An aspartate on the last helix of Sporolactobacillus thioredoxin lay at the heart of this binding site, with two glutamates a turn away and a strand running alongside. The binder was a nanobody, numbered here sequentially along its chain. All structures and changes in binding came from a computer model of the interface, and none was measured.

Target sequence: MKAIESVEEFQKVISGPKTVIIKFETTWCPDCKRLNMYVDDIVKDFKFEWFSADRDKFPDLGKDYQVLGIPSLLAFKNGKKTAHLRADDQSPEEIRDYLKTIDA

Starting nanobody: EVQLVESGGGLVQAGGSLGLSCSASGLTVSTARMGWYRQAPGKQREFVARIFITGSTYYADTVKGRFTISRDNAKNTVYLQMNSLKPEDTAVYYCSSTDILGNEYWGQGTLVTVSS

Predicted complex (target, then binder):
């Protein structure tokens, strides 16, 4: 999963016509480490583009999109947030169910 | 405006059963992620059970096999049936709703006390 390296890159990747999933996380977060143990299997099963964003590196992005908990999985299409899951207490099955409700 | 109203809390002996209800207005329970959380005094709020829009259900390990979440779409109500209650289940139980954009709504809570 590619990490977002700048705000300009974030704005570019969310502006496309295809749905992008942004995983907001931090390097110290235990719930983020737990998600990362199985997220690659989930990514393989869905036709989205995926990026990670470090909320500590990009605090203004976290504020702008109301990322109040980590990890969070936000969907974007055409520059707009279309779905938002706070995933810190979600099972792999719950995350898959969330992703099934999102249009590509 | 969205309102979630819990009911059915009370005092029950260990090993007993209790059913909670959450009546919703301003939203349709079949189109939201509905759930139950609980908070004991001095502790963090913790996940108990969730029912997804598809009807799939999910439970915290500490309640699995003892608690059942369900919904009645005609009454716009979500339920939590609690069996084999333990003193550790004593908490304020909150109904929650989350829409696809991540907007969260919470009820006022209902107190469940399990005596040993």
């Amino acid at each position: 999963m590619k990490a977002i390296e700048s705000v300009e890159e974030f704005q570019k990747v969310i502006s496309g016509p295809k749905t992008v999933i942004i995983k907001f996380e931090t390097t110290w977060c235990p719930d983020c480490k737990r998600l990362n143990m199985y997220v690659d299997d989930i990514v393989k099963d869905f036709k989205f583009e995926w990026f990670s964003a470090d909320r500590d590196k990009f605090p203004d992005l976290g504020k702008d999109y109301q990322v109040l908990g980590i990890p969070s999985l936000l969907a974007f299409k055409n520059g707009k947030k279309t779905a938002h899951l706070r995933a810190d207490d979600q099972s792999p099955e719950e995350i898959r169910d969330y992703l099934k409700t999102i249009d590509a | 405006e969205v309102q979630l109203v819990e009911s059915g809390g009370g005092l029950v002996q260990a090993g007993g059963s209790l059913g909670l209800s959450c009546s919703a207005s301003g939203l349709t329970v079949s189109t939201a992620r509905m759930g139950w959380y609980r908070q004991a005094p001095g502790k963090q709020r913790e996940f108990v059970a969730r029912i997804f829009i598809t009807g799939s259900t999910y439970y915290a390990d500490t309640v699995k096999g003892r608690f059942t979440i369900s919904r009645d779409n005609a009454k716009n109500t979500v339920y939590l049936q609690m069996n084999s209650l333990k003193p550790e289940d004593t908490a304020v139980y909150y109904c929650s709703s989350t829409d696809i954009l991540g907007n969260e709504y919470w009820g006022q809570g209902t107190l469940v006390t399990v005596s040993s």

At the outset, the nanobody's CDR2 loop covered the target helix, with Phe52 against Asp97, Ile53 against Thr101, and Tyr58 across Glu93, Glu94 and Asp97. Binder Arg50 formed salt bridges with target Asp89 and Glu94, while CDR3 lay along the strand. Each variant was built on the baseline, the best design up to that point.

R33S, Y58T and L101W together were predicted to bind far more weakly than the baseline. Binder Tyr58 had hydrogen-bonded to target Asp97, and binder Leu101 had rested on target Lys81 and Thr82. Threonine may have been too short or tryptophan too bulky, but no reliable pose emerged to tell.

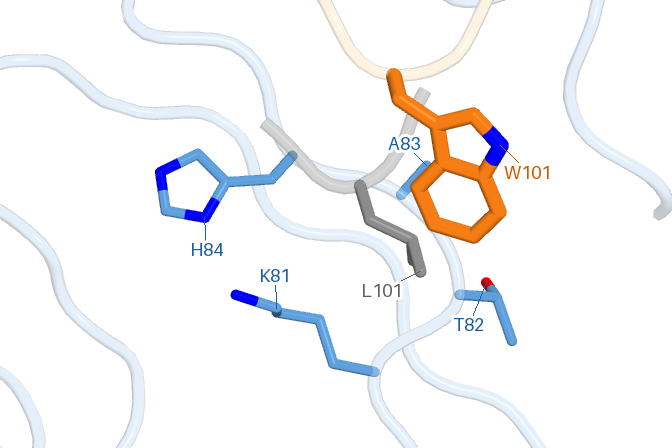
L101W beside target Lys81, Thr82, Ala83 and His84, with the old side chain gray, the new one orange and target residues blue. Only one of the repeated predictions is pictured each time, with dashes for its possible hydrogen bonds; the text follows the consensus of the predictions, so the two can differ.

With F52W, T54D and L101I, predicted engagement of the target waned sharply. Binder Phe52 and Thr54 had both faced target Asp97, so an aspartate at 54 plausibly brought like charges together. The model could not place this variant with confidence.

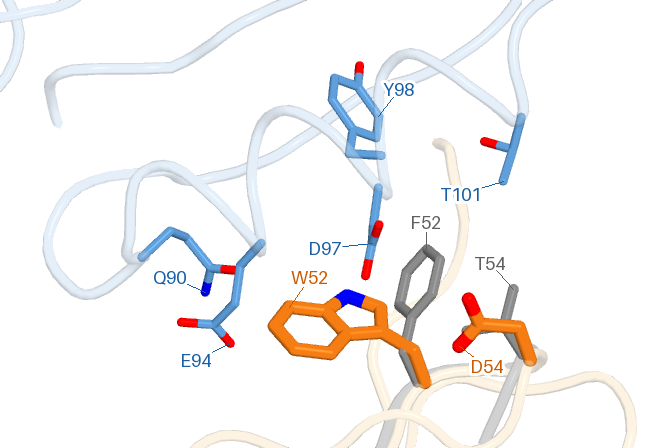
F52W and T54D laid onto the earlier pose, near target Glu94, Asp97 and Tyr98.

F52R with S56R gave a worse predicted binder. Both CDR2 positions had bordered target Asp97, where positive charge might seem welcome. Yet the complex was left uncertain, suggesting that opposite charge alone was not enough.

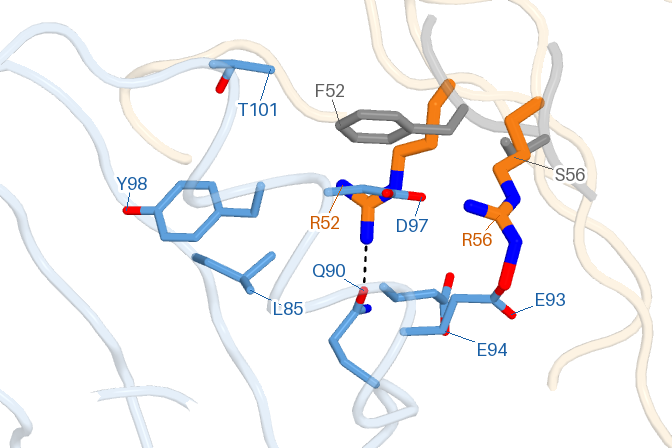
F52R and S56R near target Glu93, Glu94 and Asp97.

R50K with T54I was roughly equivalent to the baseline in predicted strength and was not kept. Binder Lys50 retained the salt bridge to target Glu94 but traded the one with Asp89 for a hydrogen bond to Gln90. Binder Ile54 settled against target Asp97 and Lys100, perhaps offsetting that loss.

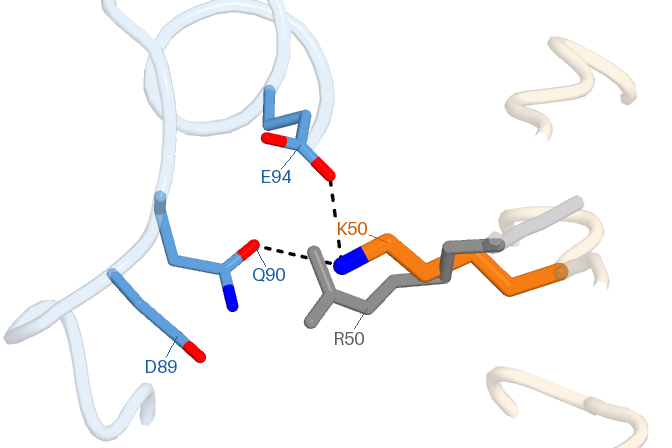
R50K with target Asp89, Gln90 and Glu94.

Modelled engagement by the F52L and I53P variant intensified, making it the baseline. Binder Leu52 leaned on target Asp97 as phenylalanine had, while Pro53 gave up isoleucine's contact with target Thr101. These contacts did not explain the gain, though proline restricts the backbone and may have steadied CDR2.

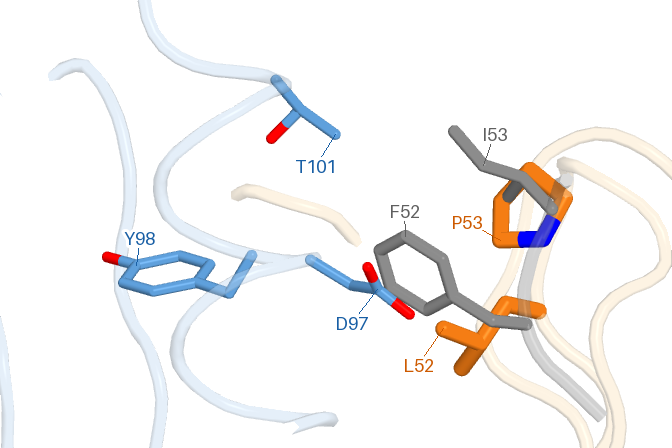
F52L and I53P near target Asp97, Tyr98 and Thr101.

V29I with T98E made a much worse binder in the prediction. Neither binder position had held a lasting contact, and the new Glu98 only grazed target His84 and Arg86. The cause was unclear and could have lain within the nanobody's own loops.

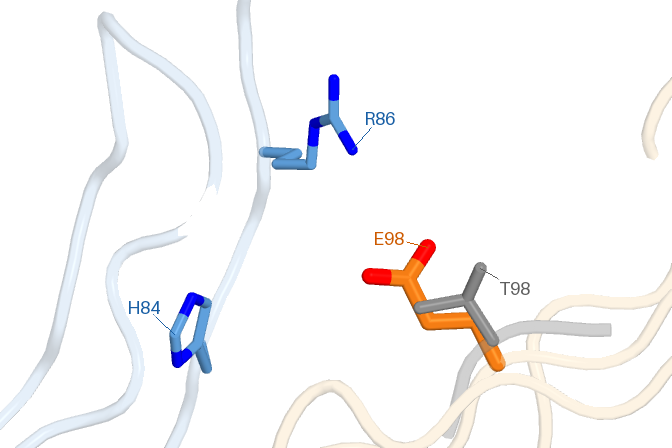
T98E near target His84 and Arg86.

S56T, I100L and G102F, set against the baseline, were computed to bind far more weakly. Binder Ile100 had nestled against target Ala83 and Tyr98, pairing its backbone with His84. Reshaping it and enlarging the nearby glycine may have upset that fit, although no dependable pose was found.

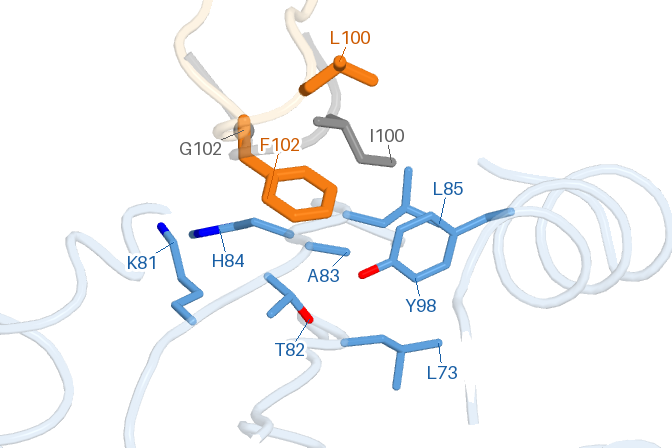
I100L and G102F laid onto the earlier pose, near target Ala83, His84 and Tyr98.

Under S56H and G102Q, expected engagement fell steeply. Binder His56 gained a hydrogen bond to target Asp97, and binder Gln102 reached target His84 and the backbone of Arg86. However, hydrogen bonds from binder Tyr37 to target Asp89 and from the binder Leu101 backbone to target Lys81 disappeared. The new bonds apparently came at the expense of the existing fit.

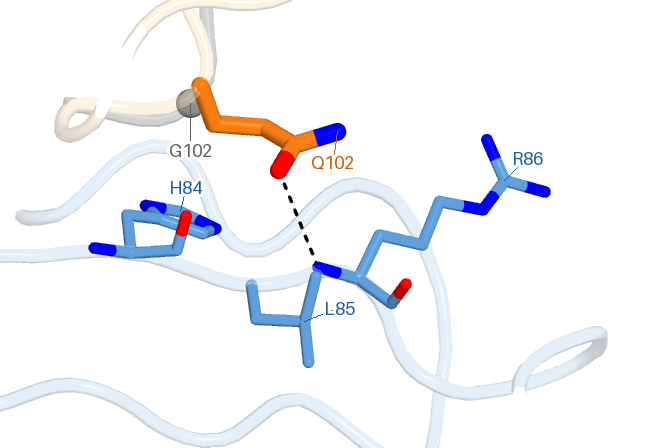
G102Q beside target His84, Leu85 and Arg86.

R33I, L52Y and T57I produced a better predicted binder, and all three were carried forward. Binder Tyr52 still covered target Asp97 and added packing and a hydrogen bond with Glu94, a pairing that suits a hydroxyl-bearing ring. Binder Ile33 lost arginine's bond to target Gln90, and Ile57 made no stable contact. Binder Thr54 gained a hydrogen bond to target Asp97, and Pro53 met target Thr101. Tyrosine was a plausible contributor but was not tested alone.

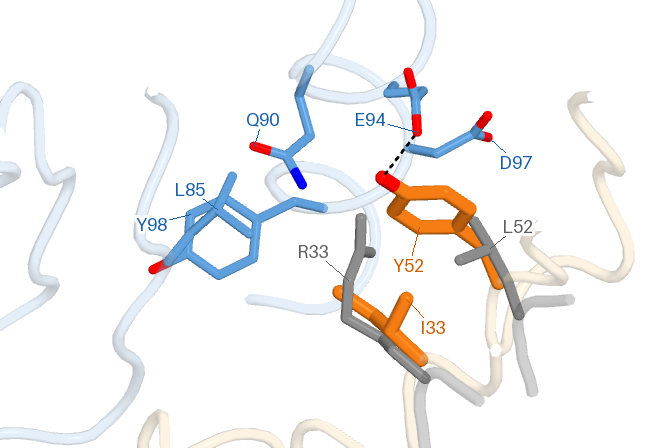
L52Y and R33I with target Leu85, Gln90, Glu94 and Asp97.

T31L, I100P and L101N came out far weaker than the baseline in predicted binding. Binder position 31 stayed off the interface. The CDR3 backbone bonds to target His84 and Lys81 survived, but side-chain packing on Ala83, Lys81 and Thr82 vanished. This suggested that the strand needed nonpolar cover as well as hydrogen bonds.

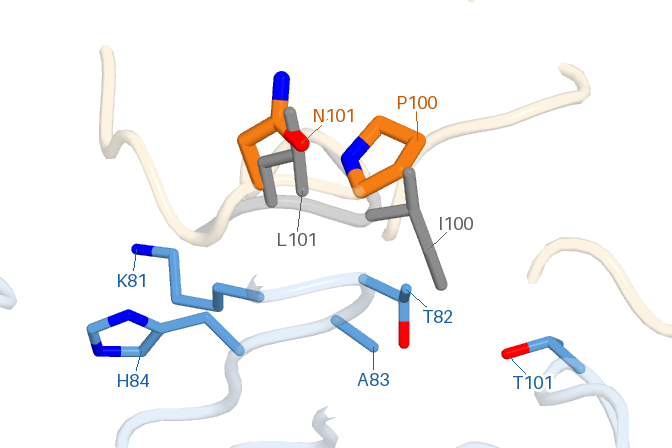
I100P and L101N along target Lys81, Thr82, Ala83 and His84.

Predicted engagement by the Y52F, T54S and Y58D variant dropped heavily. The edits removed the binder hydroxyl that had bonded to target Glu94 and put a carboxylate where Tyr58 had spanned three acidic target residues. Repulsion was a reasonable suspect, though the pose was unresolved.

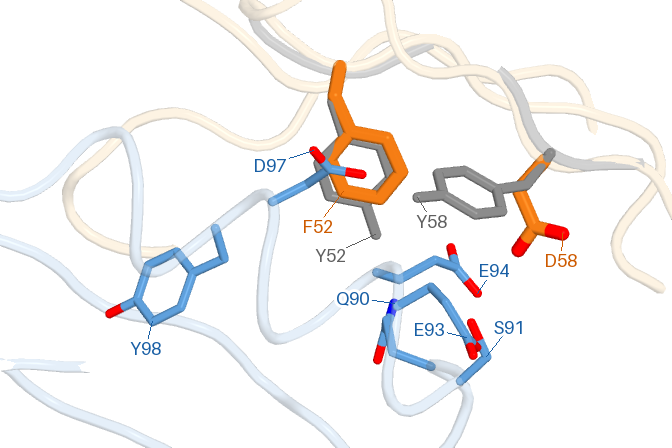
Y52F and Y58D laid onto the earlier pose, facing target Glu93, Glu94 and Asp97.

R50S, S56Y and Y58K yielded a far worse binder by the model's estimate, with no trustworthy placement. Serine could hardly have replaced binder Arg50's salt bridges to target Asp89 and Glu94. Binder Ser56 and Tyr58 had also both hydrogen-bonded to target Asp97, so several links were disturbed at once.

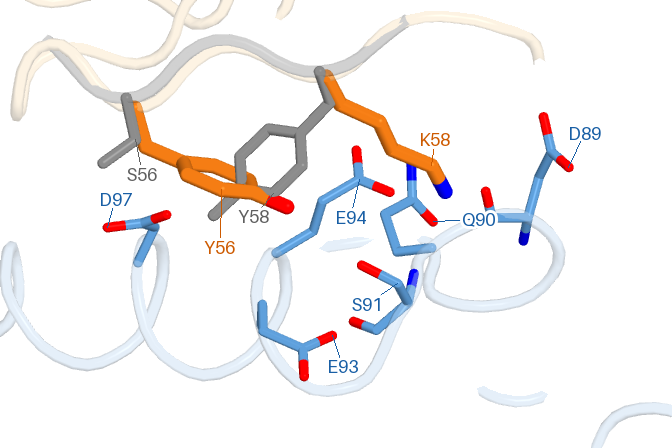
Y58K and S56Y laid onto the earlier pose, near target Asp89, Glu93, Glu94 and Asp97.

For P53V, L101N and E104I, computed binding was much weaker than the baseline's. Binder Asn101 exchanged leucine's packing for hydrogen bonds to target Gln66, Lys81 and His84, and binder Ile104 met target Arg86. Meanwhile Val53 lost touch with target Thr101, and binder Tyr52 and Thr54 each lost a contact with Asp97. The new CDR3 contacts seemingly could not make up for a looser hold on the helix.

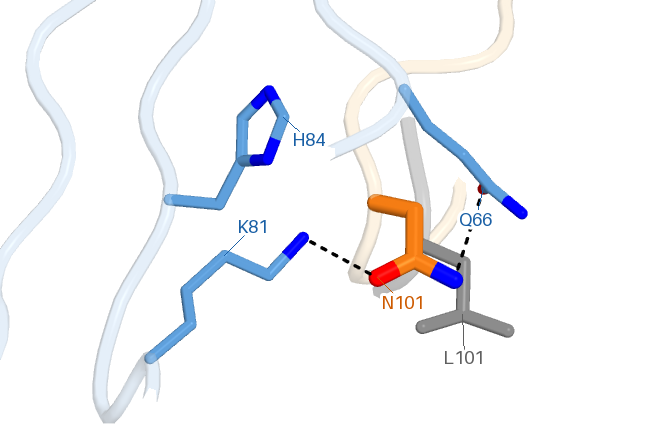
L101N with target Gln66, Lys81 and His84, the old binder laid onto the new pose.

With T54V and Y58I, modelled engagement diminished greatly and the pose became doubtful. Both edits removed binder hydroxyls that had bonded to target Asp97. Hydrocarbon side chains cannot donate such bonds, which may have left that carboxylate short of partners.

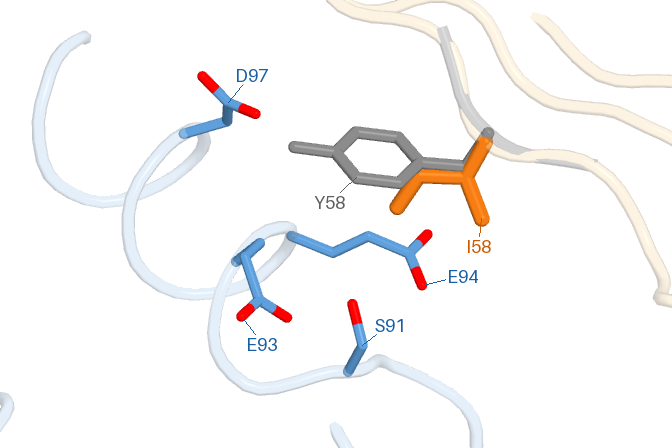
Y58I laid onto the earlier pose, beside target Glu93, Glu94 and Asp97.

Y52S with I100E was predicted to be a far worse binder. The nanobody moved to a different pose, with Ser52 bonding to target Asp64 and binder Glu100 just brushing target Gln66. Removing the ring from the helix and the isoleucine from the strand probably released both anchors.

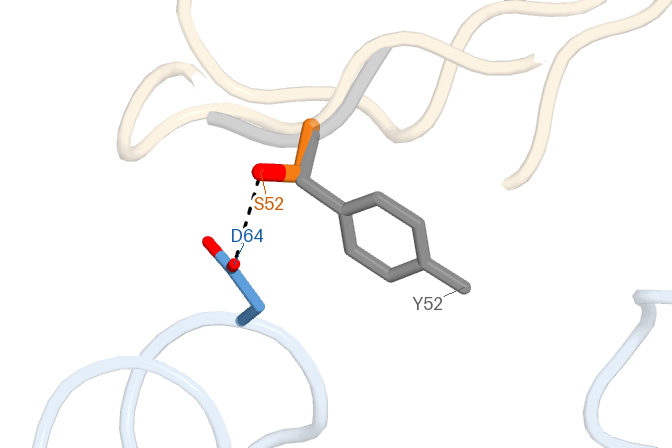
Y52S beside target Asp64, with the old binder laid onto the new pose.

Y52H, T54H and Y58R were predicted to bind more strongly than the baseline and took its place. Binder His52 kept tyrosine's contacts and added a hydrogen bond to target Gln90. Binder His54 bonded to both the side chain and backbone of target Asp97 and extended to Lys100 and Thr101. Binder Arg58 gave up tyrosine's hold on target Glu93 and Asp97 but formed salt bridges with Asp89 and Glu94, as Arg50 lost its own with Asp89. Binder Gly55 and Ser56 also added contacts with the helix. Together, the polar rings and guanidinium appeared well matched to this acidic surface.

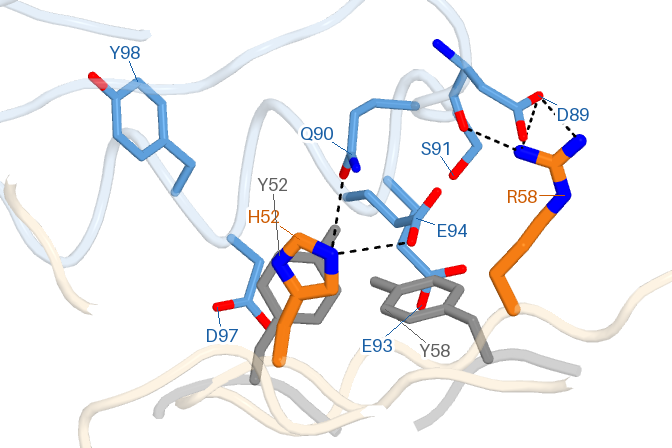
Y58R and Y52H with target Asp89, Gln90, Glu94 and Asp97.

Under H52L, H54T and S56G, predicted engagement waned markedly. Binder Leu52 preserved the packing but could not hydrogen-bond to target Gln90 or Glu94. Binder Thr54 still bonded to target Asp97 but no longer reached Lys100 or Thr101, and Gly56 lost serine's bonds to Glu93 and Asp97. Leucine and threonine had served in earlier baselines, so the drop likely reflected the combined thinning of this polar network.

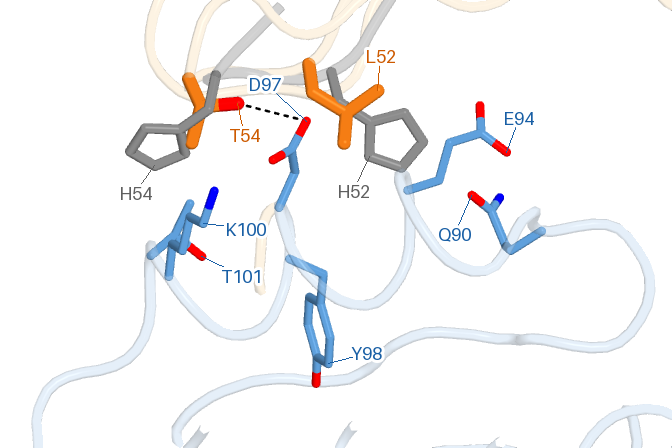
H54T and H52L near target Gln90, Glu94, Asp97, Lys100 and Thr101.

The best design overall carried R33I, F52H, I53P, T54H, T57I and Y58R. It had a confidently modelled interface and was predicted to bind far better than the starting nanobody.

Final nanobody: EVQLVESGGGLVQAGGSLGLSCSASGLTVSTAIMGWYRQAPGKQREFVARIHPHGSIRYADTVKGRFTISRDNAKNTVYLQMNSLKPEDTAVYYCSSTDILGNEYWGQGTLVTVSS

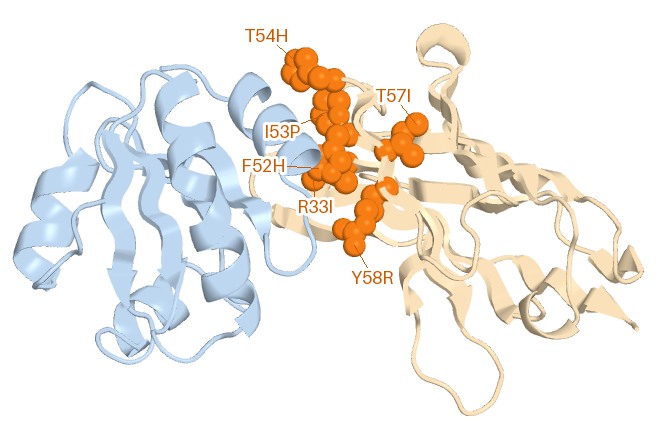
The whole final complex, with the target pale blue, the binder pale orange and side chains that differ from the start shown as orange spheres.

Against this thioredoxin, the predictions favored a CDR2 rich in hydrogen-bond donors. Target Asp97 was served by binder His54, Ser56 and the Gly55 backbone, while target Asp89 and Glu94 were met by arginines at binder positions 50 and 58. Position 52 suited a ring that could both pack and hydrogen-bond, with Pro53 beside it on target Thr101. Along the target strand, the predictions favored keeping the nonpolar binder residues Ile100 and Leu101 and the backbone pairing with target His84.

They argued against acidic side chains facing the helix, stripping donors from CDR2, polar replacements at binder positions 100 and 101, and larger residues in place of Gly102. Positive charge seemed to need the right placement, since variants with arginines at 52 and 56 or lysine at 58 lost ground. Because the edits always came in groups, these preferences remained inferences about combinations.